# Tuning an antibody Fv against a bacterial four-helix bundle protein

Target, a bacterial four-helix bundle protein: MFQFENLIVWQKSIDYADRIYDLTDRFPRDEKFGLTAQLRRAAVSISSNIAEGDGRTSKTDHARFIEIAYGSLMETISQVTLAARRQWLSDDELAKLRHAAEEIARMLSGLRRSILAPSNKQ

Starting Fv: VH: DVQLKQSGPGLVQPSQSLSITCTVSGFSLTSSDIHWVRQSPGKGLEWLGVIFYDGSTFYNAAFISRLTISKDNSKSQVFFKMNSLQANDTGIYYCGRQENWQGLDYWGQGTSVTVSS VL: DIQMTQTTSSLSASLGDRVTISCRASQDIIDALNWYQQKPDGTVKLLIYYTDDLESGVPSRFSGSGSGTDYSLTISNLEQEDIATYFCQQALLISTTFGGGTKLEIK

The site combined the target's N-terminal region, from Met1 to Asp18, with a helical stretch from His99 to Ser114. In the starting design, VH Trp101 lay against target Ile8, Lys12, Glu103 and Met107, while CDR-L3 hydrogen-bonded to Asn6 and Ile8.

All structures and binding effects here were computed, not measured. Each candidate was built from and compared with the best design so far, called the reference. Antibody residues carry a VH or VL label and are numbered sequentially along each chain; residues without a chain label belong to the target.

## 1. VH 58 and VL 28

With tyrosine in place of both VH Phe58 and VL Asp28, the modelled interface deteriorated sharply. Originally, VH Phe58 rested against Met1 and Asn6, and VL Asp28 hydrogen-bonded to Ser114. The candidate could not be docked reliably, so its contacts were unknown and neither swap could be singled out. The starting design remained the reference.

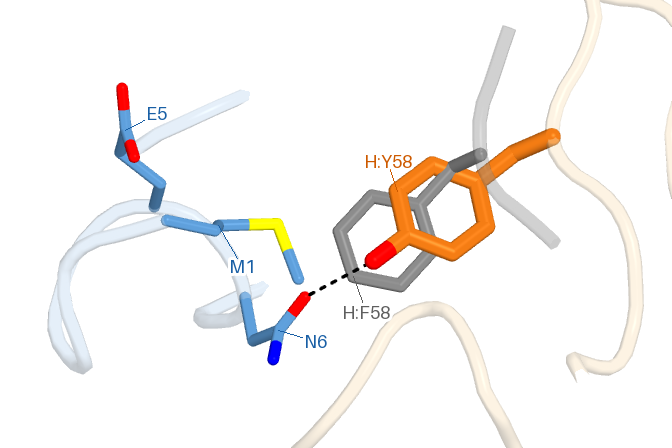
Tyrosine in place of VH Phe58 near target Met1, Glu5 and Asn6, with the old side chain gray, the new one orange and target residues blue. Only one of the repeated predictions is pictured each time, with dashes for its possible hydrogen bonds; the text goes by what most predictions agree on, which may be fewer bonds.

## 2. VH 102

Arginine in place of VH Gln102 improved the modelled interface and became the reference. The glutamine had only grazed His99, and the arginine made no consistent target contact in this model, so direct contacts did not explain the gain. A longer-range attraction to the acidic Glu103 was one possibility.

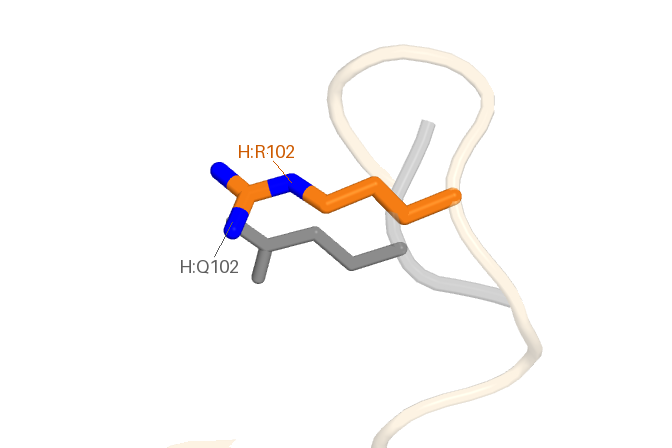
Arginine in place of VH Gln102, with the old binder overlaid on the new pose and no target residue near enough to draw.

## 3. VL 32 and 95

This candidate had leucine in place of VL Ala32 and threonine in place of VL Ser95. The modelled interface improved, and both swaps were carried forward.

The leucine reached Met107, where alanine had made no lasting contact. Threonine preserved serine's hydrogen bonds to Asn6 and also nestled against it. Elsewhere, VL Tyr50 shifted its packing from Arg106 to Glu103, VH Phe58 left Asn6, and VL Ile30 left Ser114. Fuller packing plausibly helped, though the credit could not be divided.

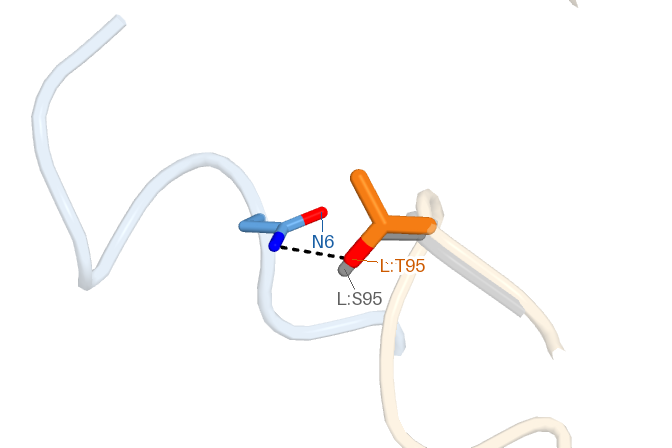
Threonine in place of VL Ser95, beside target Asn6.

## 4. VL 92

Glutamine in place of VL Leu92 made the modelled interface much worse and was dropped. The main-chain hydrogen bond with Ile8 survived, but the leucine's packing against Leu7 disappeared. A polar amide was probably a poor substitute beside that hydrophobic residue.

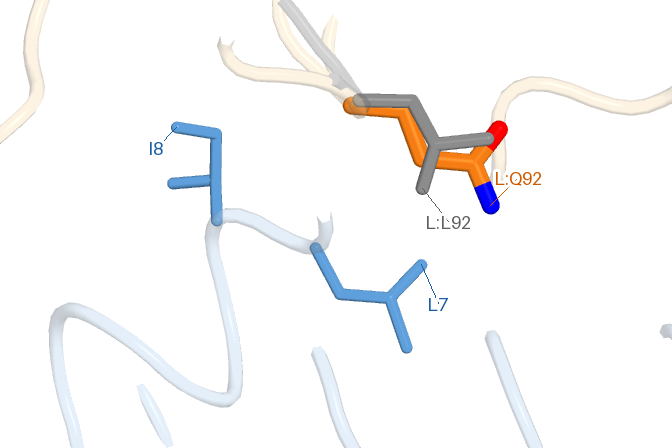
Glutamine in place of VL Leu92, with target Leu7 and Ile8.

## 5. VL 50, 51 and 94

Histidine in place of VL Tyr50, isoleucine in place of VL Thr51 and asparagine in place of VL Ile94 together caused a large deterioration in the modelled interface. None was kept.

In the reference, VL Tyr50 lay against Glu103 and Met107 and hydrogen-bonded to the Arg106 backbone, while VL Thr51 just brushed Arg106. VL Ile94 made backbone hydrogen bonds with Asn6 and leaned on Asn6 and Gln11. No dependable binding geometry emerged for the candidate, so lost packing was only a suspected cause.

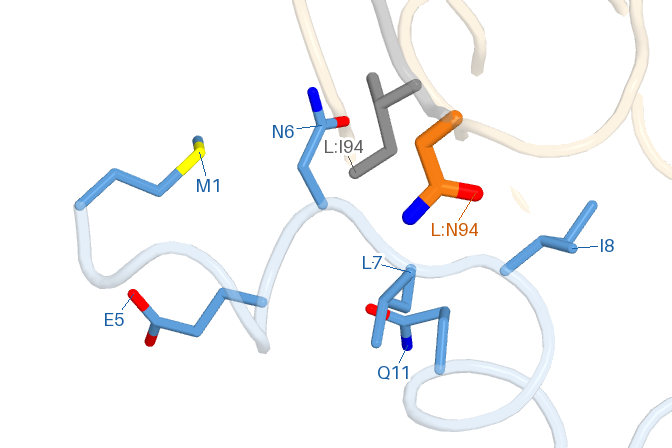
Asparagine in place of VL Ile94, among target Met1, Glu5, Asn6, Leu7, Ile8 and Gln11.

## 6. VL 95

The modelled interface held level with glutamine in place of VL Thr95, and threonine stayed. Glutamine retained the backbone hydrogen bond to Asn6 but gave up threonine's other bonding and packing there, while VH Phe58 regained contact with Asn6. Either that compensated, or the backbone mattered more than the side chain here.

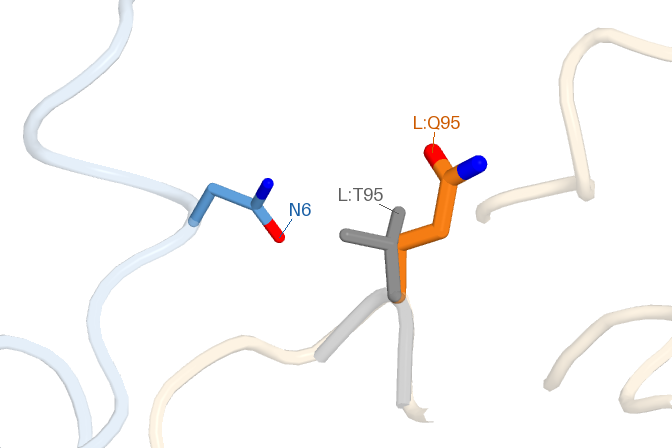
Glutamine in place of VL Thr95, next to target Asn6.

## 7. VL 94

Valine in place of VL Ile94 gave a better modelled interface and a new reference. Although one carbon smaller, it kept the backbone bonds to Asn6 and the packing on Asn6 and Gln11.

The differences lay elsewhere: VH Tyr53 gained a hydrogen bond to Asp18, VL Tyr50 gained one to Lys12, and VH Phe58 settled against Asn6, while VL Leu93 lost touch with Leu7. The smaller branched side chain may have let the Fv seat more comfortably.

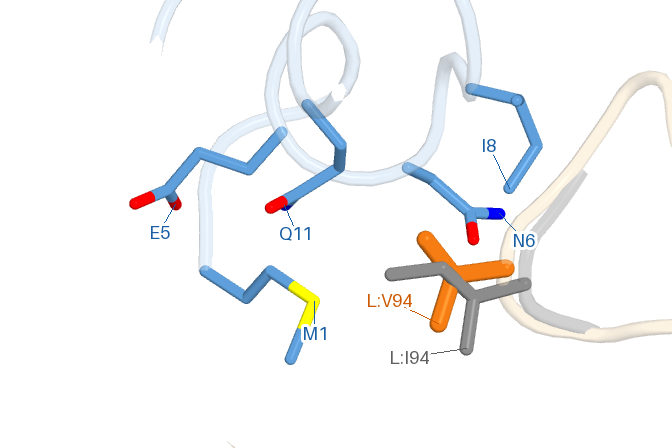
Valine in place of VL Ile94, with target Met1, Glu5, Asn6, Ile8 and Gln11.

## 8. VL 93

Lysine in place of VL Leu93 left the modelled interface essentially unchanged, so the reference stood. Both residues lay against Asn6. Lysine's hydrocarbon stem could presumably supply that contact while its charge faced solvent.

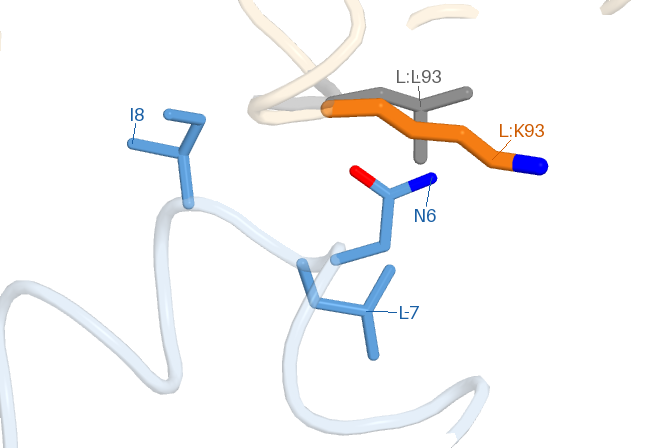
Lysine in place of VL Leu93, near target Asn6, Leu7 and Ile8.

## 9. VH 58, VL 49 and VL 93

The swaps were tyrosine in place of VH Phe58, phenylalanine in place of VL Tyr49 and isoleucine in place of VL Leu93. The modelled interface deteriorated severely, and all were discarded.

VH Tyr58 kept the contact with Met1 but lost Asn6. In the framework, VL Phe49 lacked tyrosine's faint contacts with His99 and Glu103, while VL Ile93 still met Asn6. VH Tyr58 had also appeared in candidate 1, which made its added hydroxyl a suspect, but it was never tested alone.

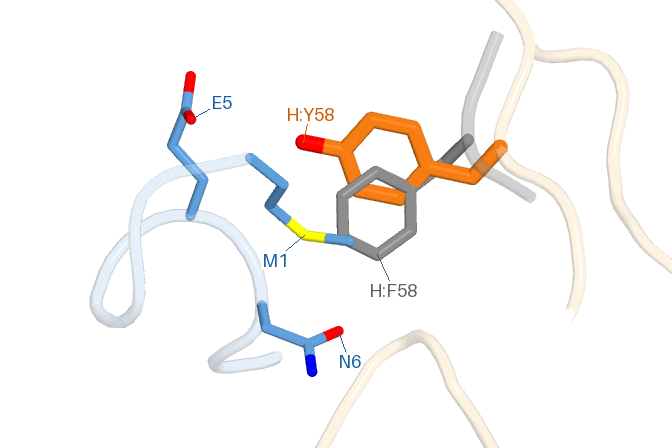
Tyrosine in place of VH Phe58, beside target Met1, Glu5 and Asn6.

## 10. VL 30

With leucine in place of VL Ile30, the modelled interface deteriorated, and isoleucine was retained. Both isomers covered Gly110 and Leu111, but the candidate lost VL Tyr50's hydrogen bond to the Arg106 backbone and VL Asp52's salt bridge with Arg106. Moving the side-chain branch may have nudged the neighbouring loop out of position.

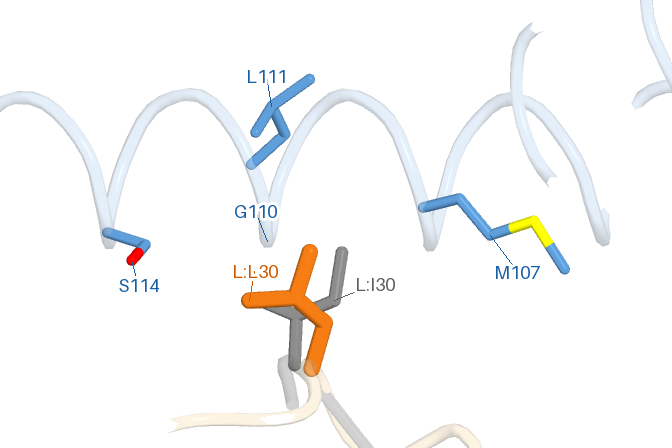
Leucine in place of VL Ile30, facing target Met107, Gly110, Leu111 and Ser114.

## 11. VH 52, VL 91 and VL 93

Leucine in place of VH Phe52, glutamine in place of VL Ala91 and lysine in place of VL Leu93 improved the modelled interface. All three entered the reference.

Before and after, VH 52 only skimmed Gln11, VL 91 only skimmed Ile8, and VL 93 lay against Asn6. VH Phe58 lost its Asn6 contact, so the contacts offered no explanation for the gain. Since the lysine alone had been neutral, the benefit probably involved one or both of the other swaps.

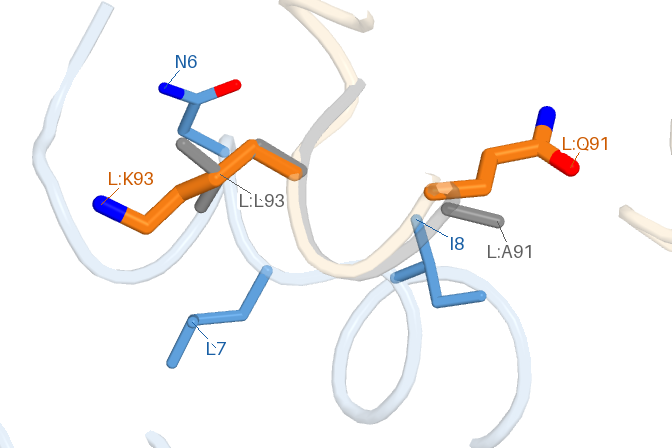
Lysine in place of VL Leu93 and glutamine in place of VL Ala91, with target Asn6, Leu7 and Ile8.

## 12. VH 53

Histidine in place of VH Tyr53 made no real difference to the modelled interface and was not adopted. Either ring hydrogen-bonded to Asp15, suggesting that both were adequate donors. Elsewhere, VH Phe58 picked up Glu5 and VH Arg102 moved away from the like-charged Lys12, but VL Tyr50 lost its bond to Lys12.

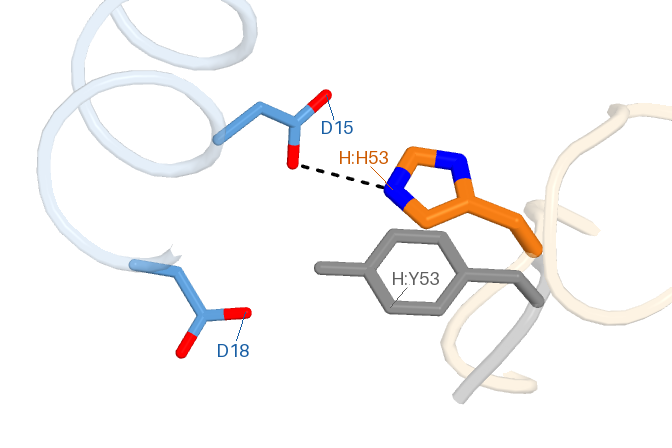
Histidine in place of VH Tyr53, near target Asp15 and Asp18.

## 13. VL 28, 31 and 93

The modelled interface worsened with phenylalanine in place of VL Asp28, asparagine in place of VL Asp31 and arginine in place of VL Lys93. The reference stayed.

Phenylalanine traded a hydrogen bond to Ser114 for simple packing, asparagine lost a marginal contact with Arg106, and arginine met Asn6 as lysine had. VL Ile30 gained Met107, but VL Tyr50 lost its bond to the Arg106 backbone. Removing negative charge near this basic helix may have hurt, although no swap was isolated.

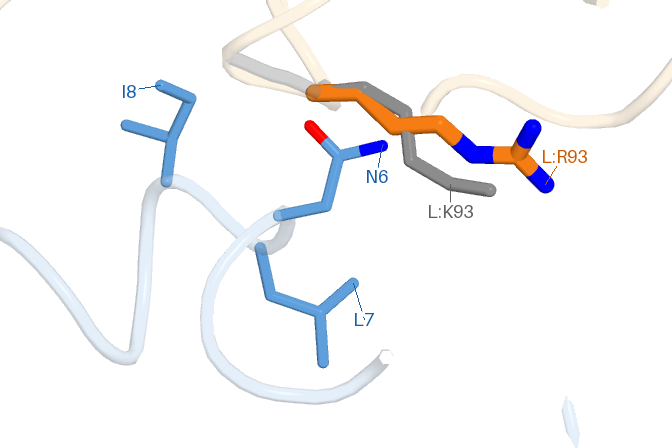
Arginine in place of VL Lys93, alongside target Asn6, Leu7 and Ile8.

## 14. VL 32

Phenylalanine in place of VL Leu32 brought a steep deterioration in the modelled interface and was rejected. In the reference, leucine spanned Ile8 and Met107, whereas the ring touched only Met107. New contacts from VL Ile30 to Ser114 and VL Gln91 to Ile8 did not compensate. The space seemed to suit a branched aliphatic group better than a broad, rigid ring.

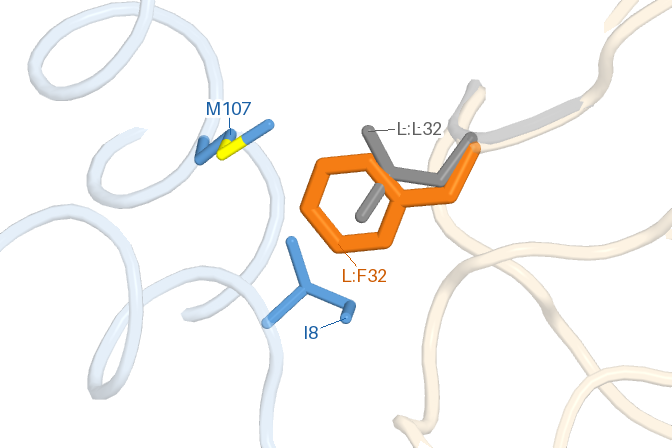
Phenylalanine in place of VL Leu32, with target Ile8 and Met107.

## 15. VL 53

Glutamate in place of VL Asp53 produced a comparable modelled interface, and aspartate stayed. The aspartate sat near the like-charged Glu103, while the longer glutamate formed a salt bridge with Arg106. That apparently favorable exchange brought no net gain, perhaps because water competes well for exposed charges.

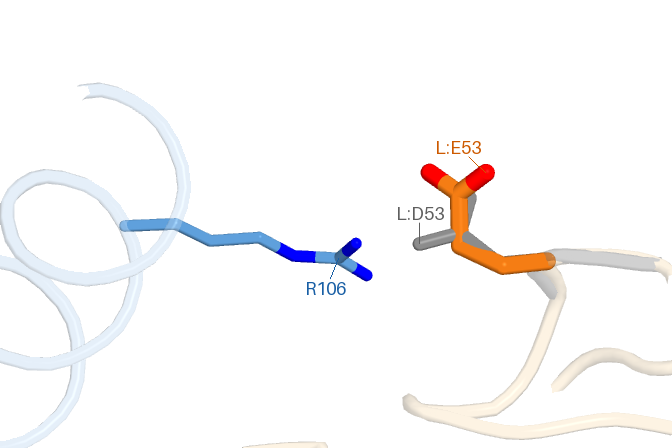
Glutamate in place of VL Asp53, beside target Arg106.

## 16. VH 53 and 99

Pairing histidine in place of VH Tyr53 with tyrosine in place of VH Glu99 neither improved nor worsened the modelled interface appreciably. Neither was kept.

Histidine again held Asp15, and neither residue at VH 99 engaged the target consistently. The surrounding changes echoed candidate 12, with VH Phe58 also reaching Asn6, so the added tyrosine appeared to contribute little.

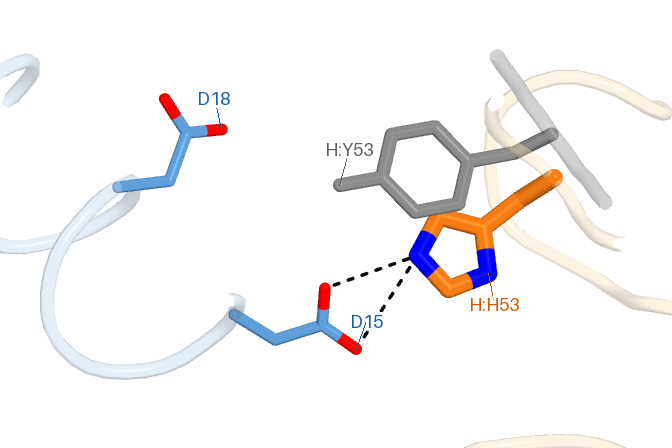
Histidine in place of VH Tyr53, shown with target Asp15 and Asp18.

## 17. VH 100 and VL 53

With aspartate in place of VH Asn100 and glutamate in place of VL Asp53, the modelled interface stayed about the same, as did the reference. VH 100 kept its backbone hydrogen bond to Lys12, an interaction that needed no particular side chain. VL Glu53 escaped the proximity to Glu103 but only brushed Arg106 this time, suggesting that its earlier salt bridge was fragile.

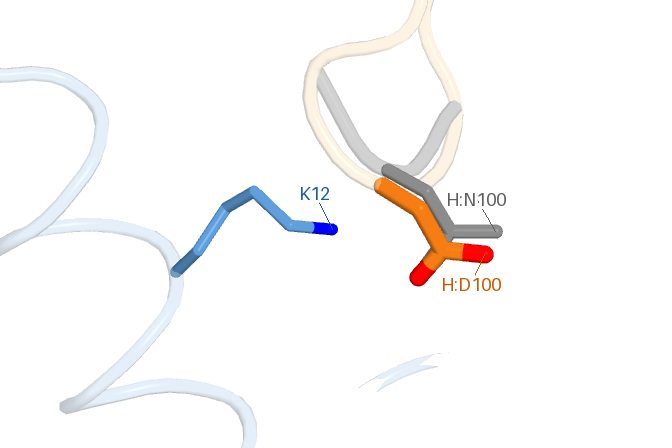
Aspartate in place of VH Asn100, next to target Lys12.

## The resulting design and what the target wants

Candidate 11 was the best overall, with a confidently predicted interface that was far better than the starting one. It carried VH Leu52 and Arg102, plus VL Leu32, Gln91, Lys93, Val94 and Thr95.

Final Fv: VH: DVQLKQSGPGLVQPSQSLSITCTVSGFSLTSSDIHWVRQSPGKGLEWLGVILYDGSTFYNAAFISRLTISKDNSKSQVFFKMNSLQANDTGIYYCGRQENWRGLDYWGQGTSVTVSS VL: DIQMTQTTSSLSASLGDRVTISCRASQDIIDLLNWYQQKPDGTVKLLIYYTDDLESGVPSRFSGSGSGTDYSLTISNLEQEDIATYFCQQQLKVTTTFGGGTKLEIK

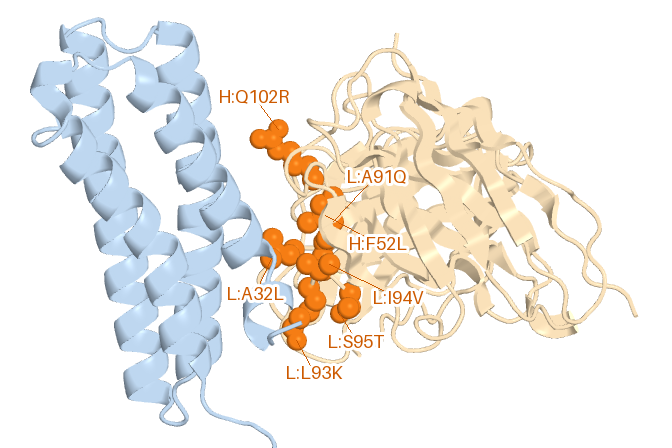
The final complex, with the target pale blue, the binder pale orange and side chains that differ from the start as orange spheres.

The predictions favored a closely fitted hydrophobic centre: VH Trp101, never varied, against Ile8, Gln11 and Lys12; VL Leu32 across Ile8 and Met107; VL Ile30 over Gly110 and Leu111; and VL Tyr50 against Glu103 and Met107. Along Asn6 to Ile8, they favored CDR-L3 backbone hydrogen bonds, with leucine at VL 92 and a compact valine at VL 94.

Around that centre, the preferred design placed a hydrogen-bond donor at VH 53 for Asp15, and aspartates at VL 28 and VL 52 for Ser114 and Arg106. VH Arg102, in the final model, formed a salt bridge with Glu103 and a hydrogen bond to His99. VH 53, VL 53, VL 93 and VL 95 each tolerated an alternative.

The clearest swaps to avoid, by these predictions, were phenylalanine at VL 32, glutamine at VL 92 and leucine at VL 30. Tyrosine at VH 58 and aromatic rings at VL 28 also deserved caution, though they were only ever tried alongside other swaps.